Q: The target is ribonuclease U2, with this sequence: CDIPQSTNCGGNVYSNDDINTAIQGALDDVANGDRPDNYPHQYYDEASEDITLCCGSGPWSEFPLVYNGPYYSSRDNYVSPGPDRVIYQTNTGEFCATVTHTGAASYDGFTQCS
The starting design is an 82-residue minibinder: SVFDFLVRRFGVPEANARLVERYLREAGYDLSAATDEEVREVMATPGGADAMRAAFHRAFADSPDQLSALIEKHEELRRLWR

The two are predicted to dock like this:
């Protein structure tokens, strides 16, 4: 679906441009053979987390959603991915959801950003 | 120990496992006497998970494809990188 004008991930508010930058950054990384700190990689949809993926069927990828992105981490300068992710359709780059570890039921779980 | 846990559970090469243990200690996590359960408890906290990812990234700086292969092979590591 269309990228929203904003999303609130556990108190971190990201703009349309932040989300688009994250998706484009992830697609650029793959095109260049890069995968900073193992991102992007496949998103596995866990039914118990109740995430609505507006893009429909997979495969899906997850990539860190950060301010002043795109997310990058290097051998010499590790950068934490933080708690927030954009989920996109792997083959098309279509926006699917924003999710966050903040407020999720477990440390590795996701809840949907609002 | 976290060294023994990493080698036994994930097949981390011994040299890399020593570096992970060292980098965790530098980050404030001394797991040299830790049981498997204690290591998992640390990994289950946001701070511990971040420290572990950072330690792996540094330890495999010269062999990032090897780290990627380990992560894909082991569900517990895949969850660490969600």
């Amino acid at each position: 679906c269309d990228i929203p004008q904003s999303t609130n991930c556990g108190g971190n508010v990201y703009s349309n441009d932040d989300i688009n930058t994250a998706i484009q950054g992830a697609l650029d990384d793959v095109a260049n053979g890069d995968r900073p700190d193992n991102y992007p990689h496949q998103y596995y949809d866990e039914a118990s987390e109740d995430i609505t993926l507006c893009c429909g069927s997979g495969p899906w990828s997850e990539f860190p959603l950060v301010y002043n992105g795109p997310y990058y981490s290097s051998r010499d300068n590790y950068v934490s991915p933080g708690p927030d992710r954009v989920i996109y359709q792997t083959n098309t780059g279509e926006f699917c959801a924003t999710v966050t570890h903040t407020g999720a039921a477990s440390y590795d779980g996701f809840t949907q950003c609002s | 120990s976290v060294f023994d846990f990493l080698v036994r559970r994930f097949g981390v090469p011994e040299a890399n496992a020593r570096l992970v243990e060292r980098y965790l200690r530098e980050a404030g996590y001394d797991l040299s006497a830790a049981t498997d359960e204690e290591v998992r408890e640390v990994m289950a906290t946001p701070g511990g998970a971040d420290a572990m990812r950072a330690a792996f990234h540094r330890a495999f700086a010269d062999s990032p494809d090897q780290l990627s292969a380990l992560i894909e092979k082991h569900e517990e590591l895949r969850r660490l990188w969600r």
How does it sit on the target?

A: Every structure and outcome here is a prediction, with no binding measurements behind it. The binder's last residue, R82, forms salt bridges with target E46 and E49, rests against F110 and makes a web of hydrogen bonds. Nearby, binder W81 lies against target N38 and Y39, and binder R79 pairs with target E46 and D108. Helix 4 covers target Y78, while helices 3 and 5 reach target Y107 and N38, respectively. This design is our initial reference, and any variant that improves on the reference takes its place.

Q: What does the replacement D50Y do?

A: Binder D50, in helix 4, hydrogen-bonds to target Y78 and S80. The predicted effect is negative, so D50 stays. The variant cannot be placed reliably, leaving it a guess that tyrosine is too bulky for this polar spot.

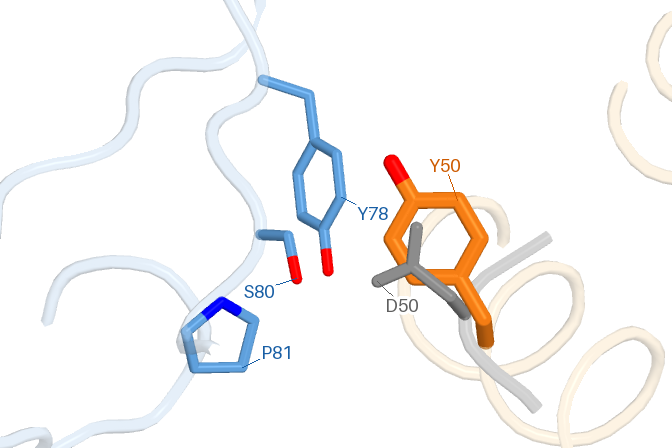
D50Y is shown with the old side chain in gray, the new one in orange, and target Y78, S80 and P81 in blue. Throughout, dashed lines are the polar contacts of just the one model drawn; only those that persist from model to model count as bonds in the text.

Q: What about R82Q?

A: Binder R82, just past helix 6, engages target E46, E49 and F110. Glutamine is predicted to diminish binding greatly. No dependable pose emerges, but a shorter, neutral side chain cannot form those salt bridges, which probably matters.

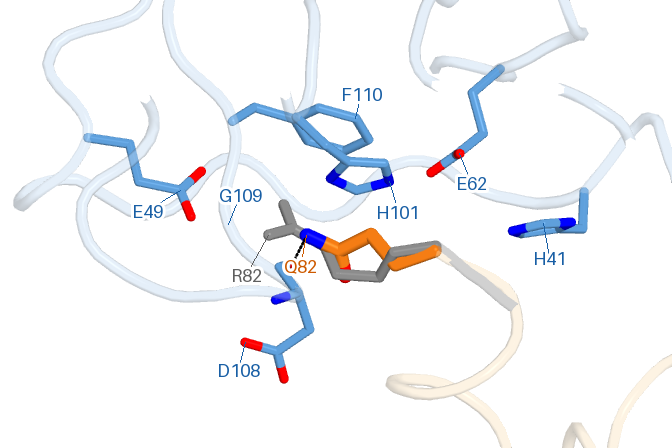
R82Q is shown among target residues including E49, H101, D108 and F110.

Q: How does A49R fare?

A: Binder A49, in helix 4, has no consistent contact with the target. This variant far outperforms the start in silico and becomes the reference. R49 lies against target Y107, and binder R53 gains contact with target P81. Arginine's length likely lets it reach an aromatic ring that alanine cannot.

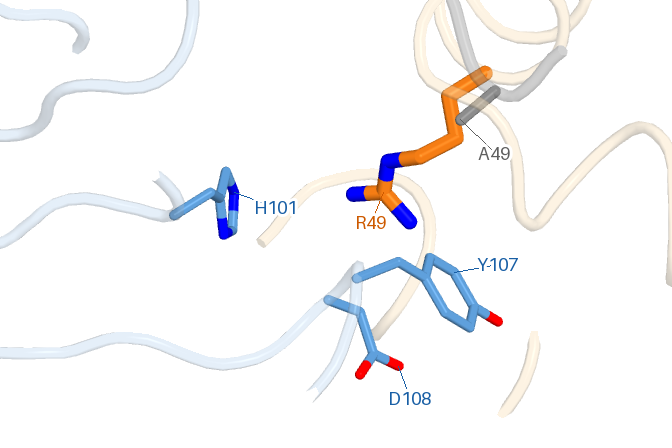
A49R is shown with target H101, Y107 and D108.

Q: And I71D?

A: Binder I71, in helix 5, rests against target N38. Aspartate is predicted to be very damaging. The variant's placement is uncertain, though partly burying a charge where a hydrophobic side chain sat could be costly.

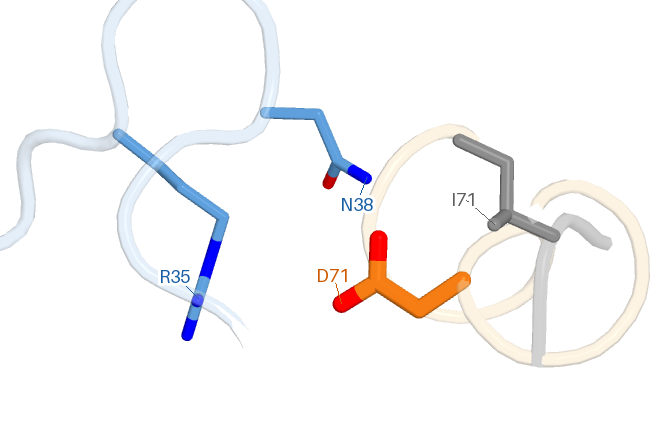
I71D, overlaid on the earlier design's pose, appears with target R35 and N38.

Q: What happens with R82M?

A: In the reference, binder R82 still pairs with target E46 and E49 and touches F110. With methionine, the design is far less likely to bind, by the model, and has no trustworthy pose. Since neither polar glutamine nor hydrophobic methionine substitutes, arginine's charged, hydrogen-bonding tip seems important.

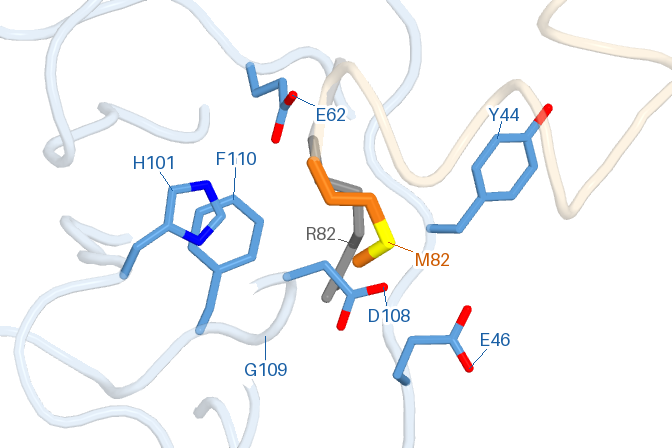
R82M is shown among target residues including E46, H101, D108 and F110.

Q: What does M43D+R49Y give?

A: Binder M43, in helix 3, only grazes target Y107, while binder R49 lies against it. The pair badly underperforms the reference in silico. D43 hydrogen-bonds to that tyrosine and Y49 contacts it, but binder D50 loses its bond to target S80, and binder R82 its salt bridge to target E46. Binder E75 also ends up near that acid. These shifts may outweigh the new bond, though neither replacement can be blamed alone.

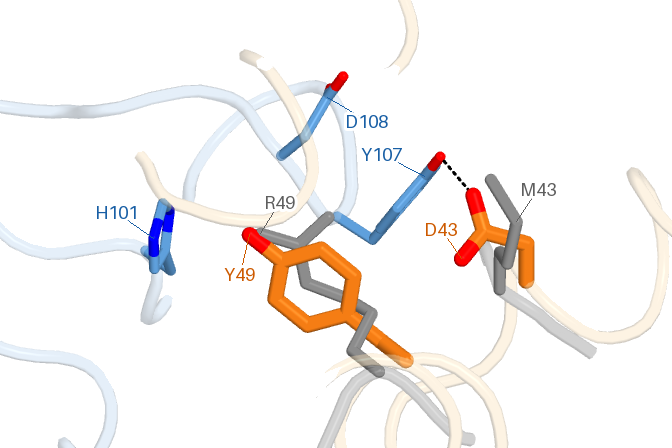
M43D+R49Y appears with target H101, Y107 and D108.

Q: What does D50Y do with R49 present?

A: Here binder D50 hydrogen-bonds to target S80. The predicted effect is strongly negative. Y50 leans on target Y78 and S80 without that bond, while binder R53 gains contacts with target Y39. As before, a small hydrogen-bond acceptor seems to suit this site better than a large ring.

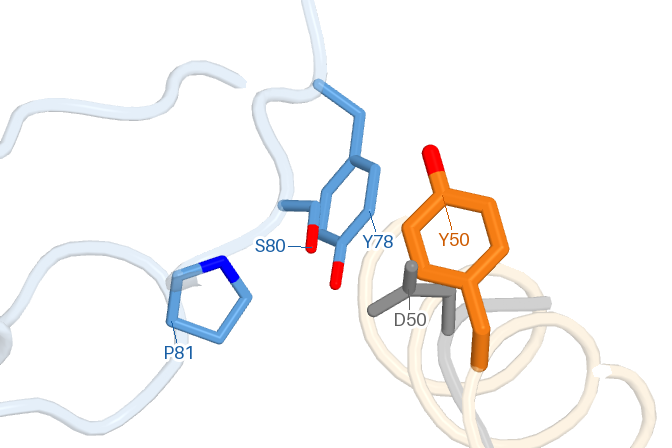
D50Y appears beside target Y78, S80 and P81.

Q: How about H57V?

A: Binder H57, in helix 4, touches target D37. Valine is predicted to boost binding greatly, and it joins R49 in the new reference. V57 contacts target D37 and R75, although binder R82 loses its salt bridge to target E46. A compact side chain may fit more easily, but the contacts do not explain so large a gain.

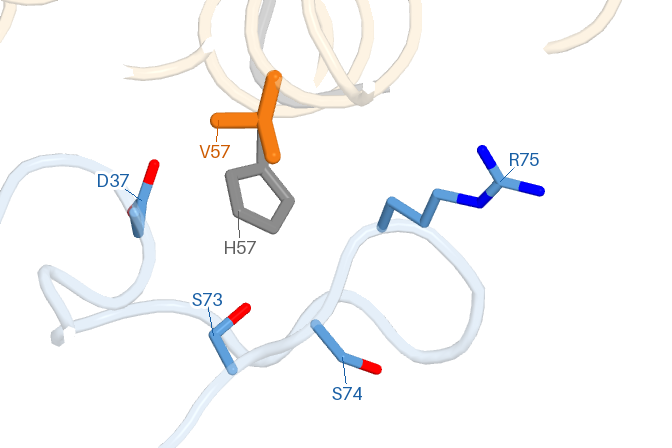
H57V is shown with target D37, S73, S74 and R75.

Q: What comes of A44R+S68H?

A: Binder A44, in helix 3, touches target Y107, and binder S68, in helix 5, hydrogen-bonds to target N38. The pair is predicted to be advantageous, so both enter the reference. Each keeps its predecessor's contact, and H68 also rests against target R35. Binder W81 gains packing against target D37 and loses it against H41. Broader coverage of this target loop may help, but the trial cannot divide the credit.

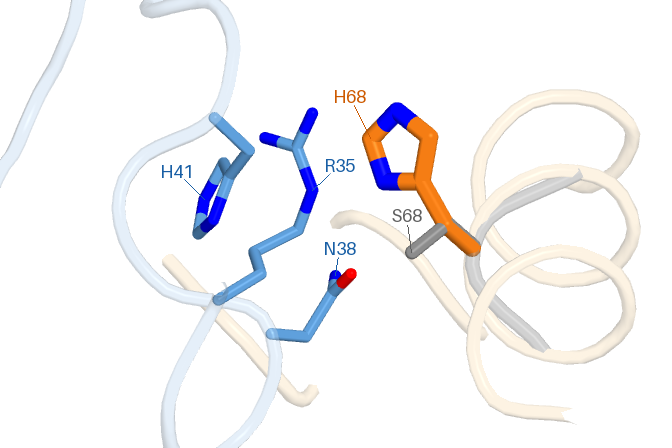
S68H is shown with target R35, N38 and H41.

Q: And W81L?

A: Binder W81, in helix 6, spreads over target D37, N38 and Y39 and hydrogen-bonds to D37, while its backbone bonds to target Y39 and H41. Leucine is predicted to diminish binding. Of those contacts, only the backbone bond to Y39 survives. The loop probably favors tryptophan's broad ring and its NH donor, both absent from leucine.

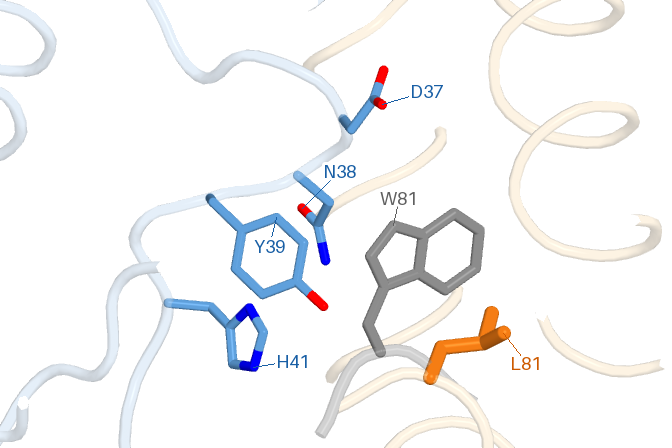
W81L appears with target D37, N38, Y39 and H41.

Q: What does R53K do?

A: Binder R53, in helix 4, forms a salt bridge with target D37, hydrogen-bonds to Y78 and lies against Y78 and P81. Lysine is predicted to be tolerated, with essentially no change, and the reference keeps R53. K53 retains the salt bridge and the Y78 packing and bonds to target Y39, though it sits near positively charged target R85. Binder R49 also loses contact with target Y107. Either long, positive side chain apparently serves at position 53.

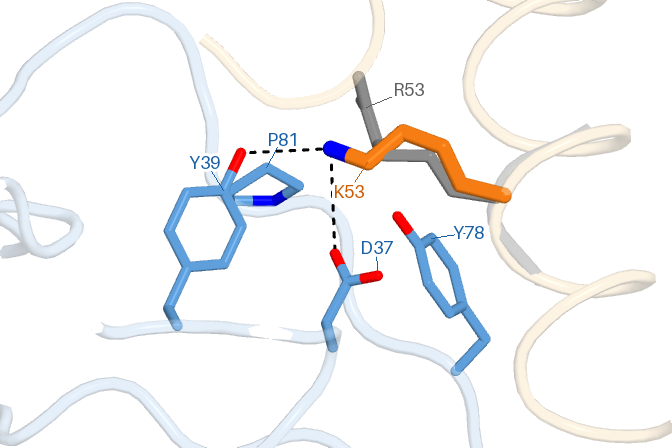
R53K is shown with target D37, Y39, Y78 and P81.

Q: What about R49K+R53I?

A: Binder R49 contacts target Y107, and binder R53 engages target D37, Y78 and P81. This variant is less likely to bind, by the model. K49 leaves Y107 and sits near the like charge of target R85, while I53 keeps only the packing against Y78. Repulsion and the missing salt bridge could both contribute.

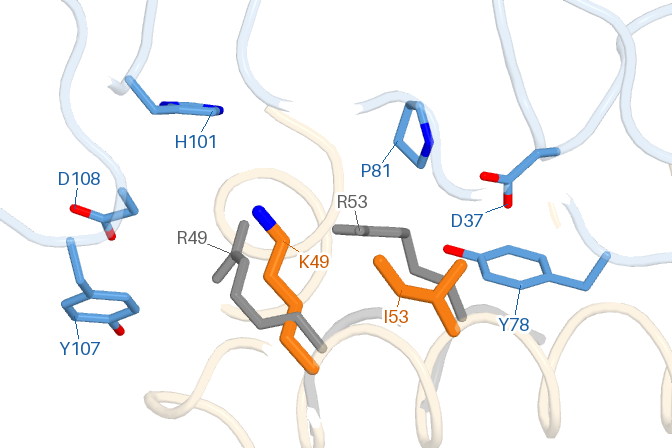
R49K+R53I appears among target residues including D37, Y78, P81 and Y107.

Q: How does H68D fare?

A: Binder H68 rests against target R35 and hydrogen-bonds to N38. Aspartate is predicted to be highly damaging. It forms a salt bridge with R35, but the N38 bond disappears, as does the bond from binder E72 to target Y44. The new charge pair seemingly cannot repay those losses.

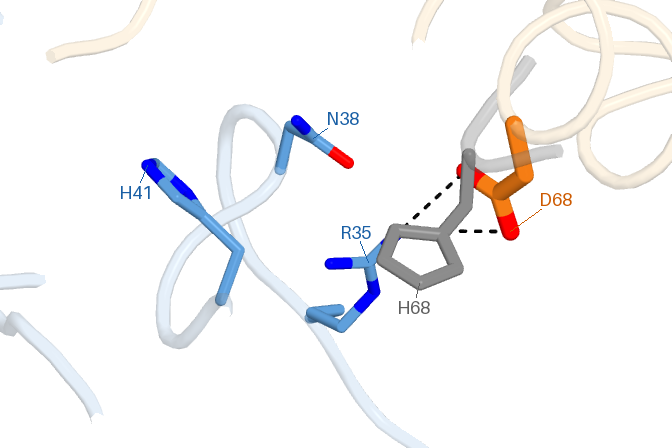
H68D is shown with target R35, N38 and H41.

Q: What happens with V57F+H68S?

A: Binder V57 touches target D37 in the reference, and binder H68 engages target R35 and N38. In silico, the pair underperforms. F57 spreads across target P36, D37, S73, S74, R75 and Y78, while binder R53 loses its packing against Y78. S68 keeps the N38 bond but gives up R35. Crowding by the ring or the lost R35 contact may be responsible, and the trial does not separate them.

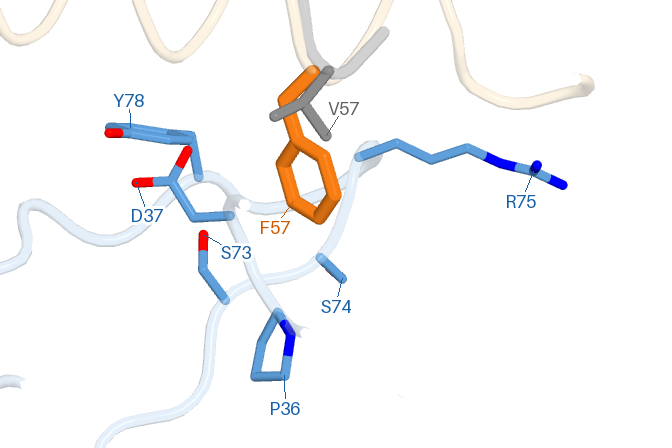
V57F appears with target P36, D37, S73, S74, R75 and Y78.

Q: And H68L?

A: This replaces the binder histidine that contacts target R35 and N38. The predicted effect is large and negative. L68 finds no lasting partner, binder E72 loses its bond to target Y44, and binder R79 its packing against target D108. Binder R82 regains some bonds, but hydrophobic bulk appears a poor substitute for histidine's polar ring.

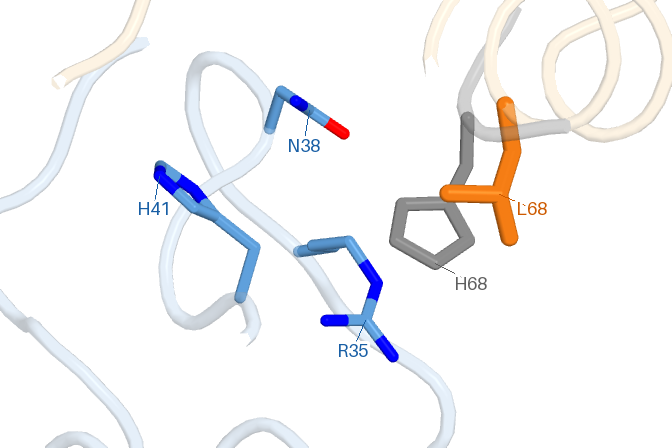
H68L is shown beside target R35, N38 and H41.

Q: What does H68R+I71E give?

A: Binder H68 and I71 both contact target N38, and H68 also touches target R35. Together the replacements are predicted to diminish binding sharply. R68 lies against R35, positive against positive, while E71 pairs with R35 and bonds to N38. Binder E72 again loses target Y44. Repulsion or the loss of isoleucine's nonpolar contact could explain it, but neither is isolated here.

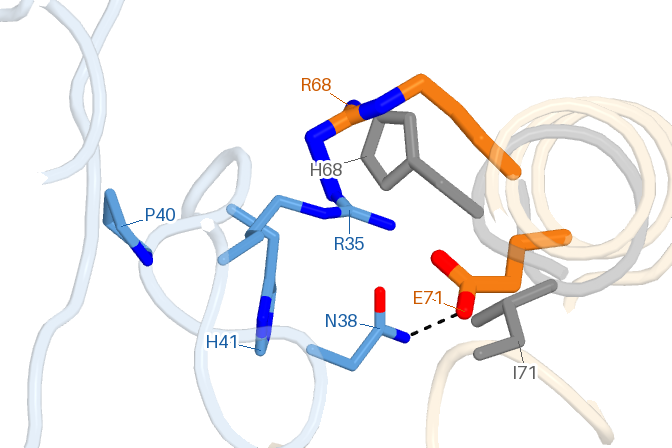
H68R+I71E appears with target R35, N38, P40 and H41.

Q: How about H68E?

A: Binder H68 again starts out against target R35 and bonded to N38. Glutamate underperforms the reference in silico, though less severely than aspartate. E68 forms a salt bridge with R35 and also keeps the packing there, which may soften the loss. The N38 bond is still missing, as is the one between binder E72 and target Y44.

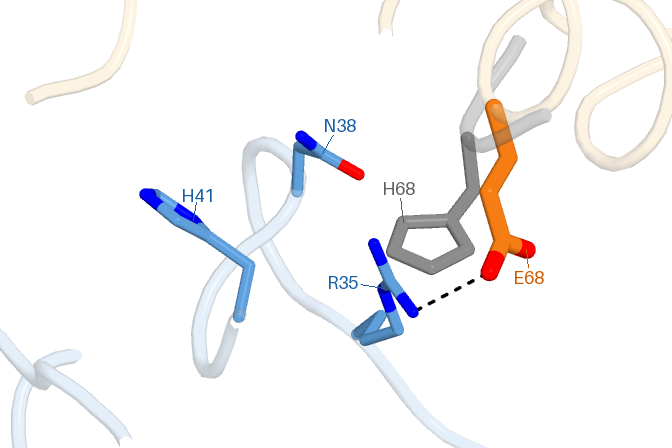
H68E is shown with target R35, N38 and H41.

Q: Which design comes out best overall?

A: The one carrying A44R+A49R+H57V+S68H. By the model, it is far more likely to bind than the start, and its interface is predicted with confidence. Its sequence is: SVFDFLVRRFGVPEANARLVERYLREAGYDLSAATDEEVREVMRTPGGRDAMRAAFVRAFADSPDQLHALIEKHEELRRLWR

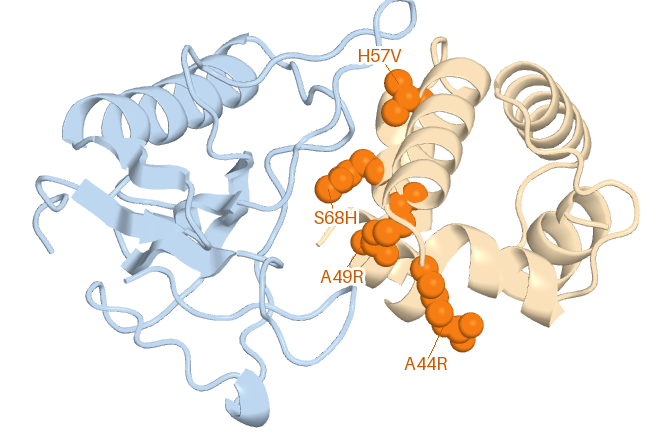
The whole final complex is shown with the target in pale blue, the binder in pale orange and the side chains that differ from the start as orange spheres.

Q: What does this target want from a binder?

A: The predictions favor an anchor at the binder's C-terminus: tryptophan at 81 across target D37 to Y39, and arginine at 82 reaching target E49 and F110. Along helix 4, they favor arginine at 49 against target Y107, aspartate at 50 bonding to target S80, arginine or lysine at 53 for target D37, and compact valine at 57. In helix 5, they prefer histidine at 68, which both touches target R35 and bonds to N38, with nonpolar isoleucine at 71. Arginine at binder position 44 is supported only as part of a pair.

They disfavor neutral replacements at binder position 82, leucine at 81, tyrosine at 50, aspartate at 71, and acids or leucine at 68. In these predictions, a new salt bridge or a larger contact patch tends not to pay when it displaces existing hydrogen bonds.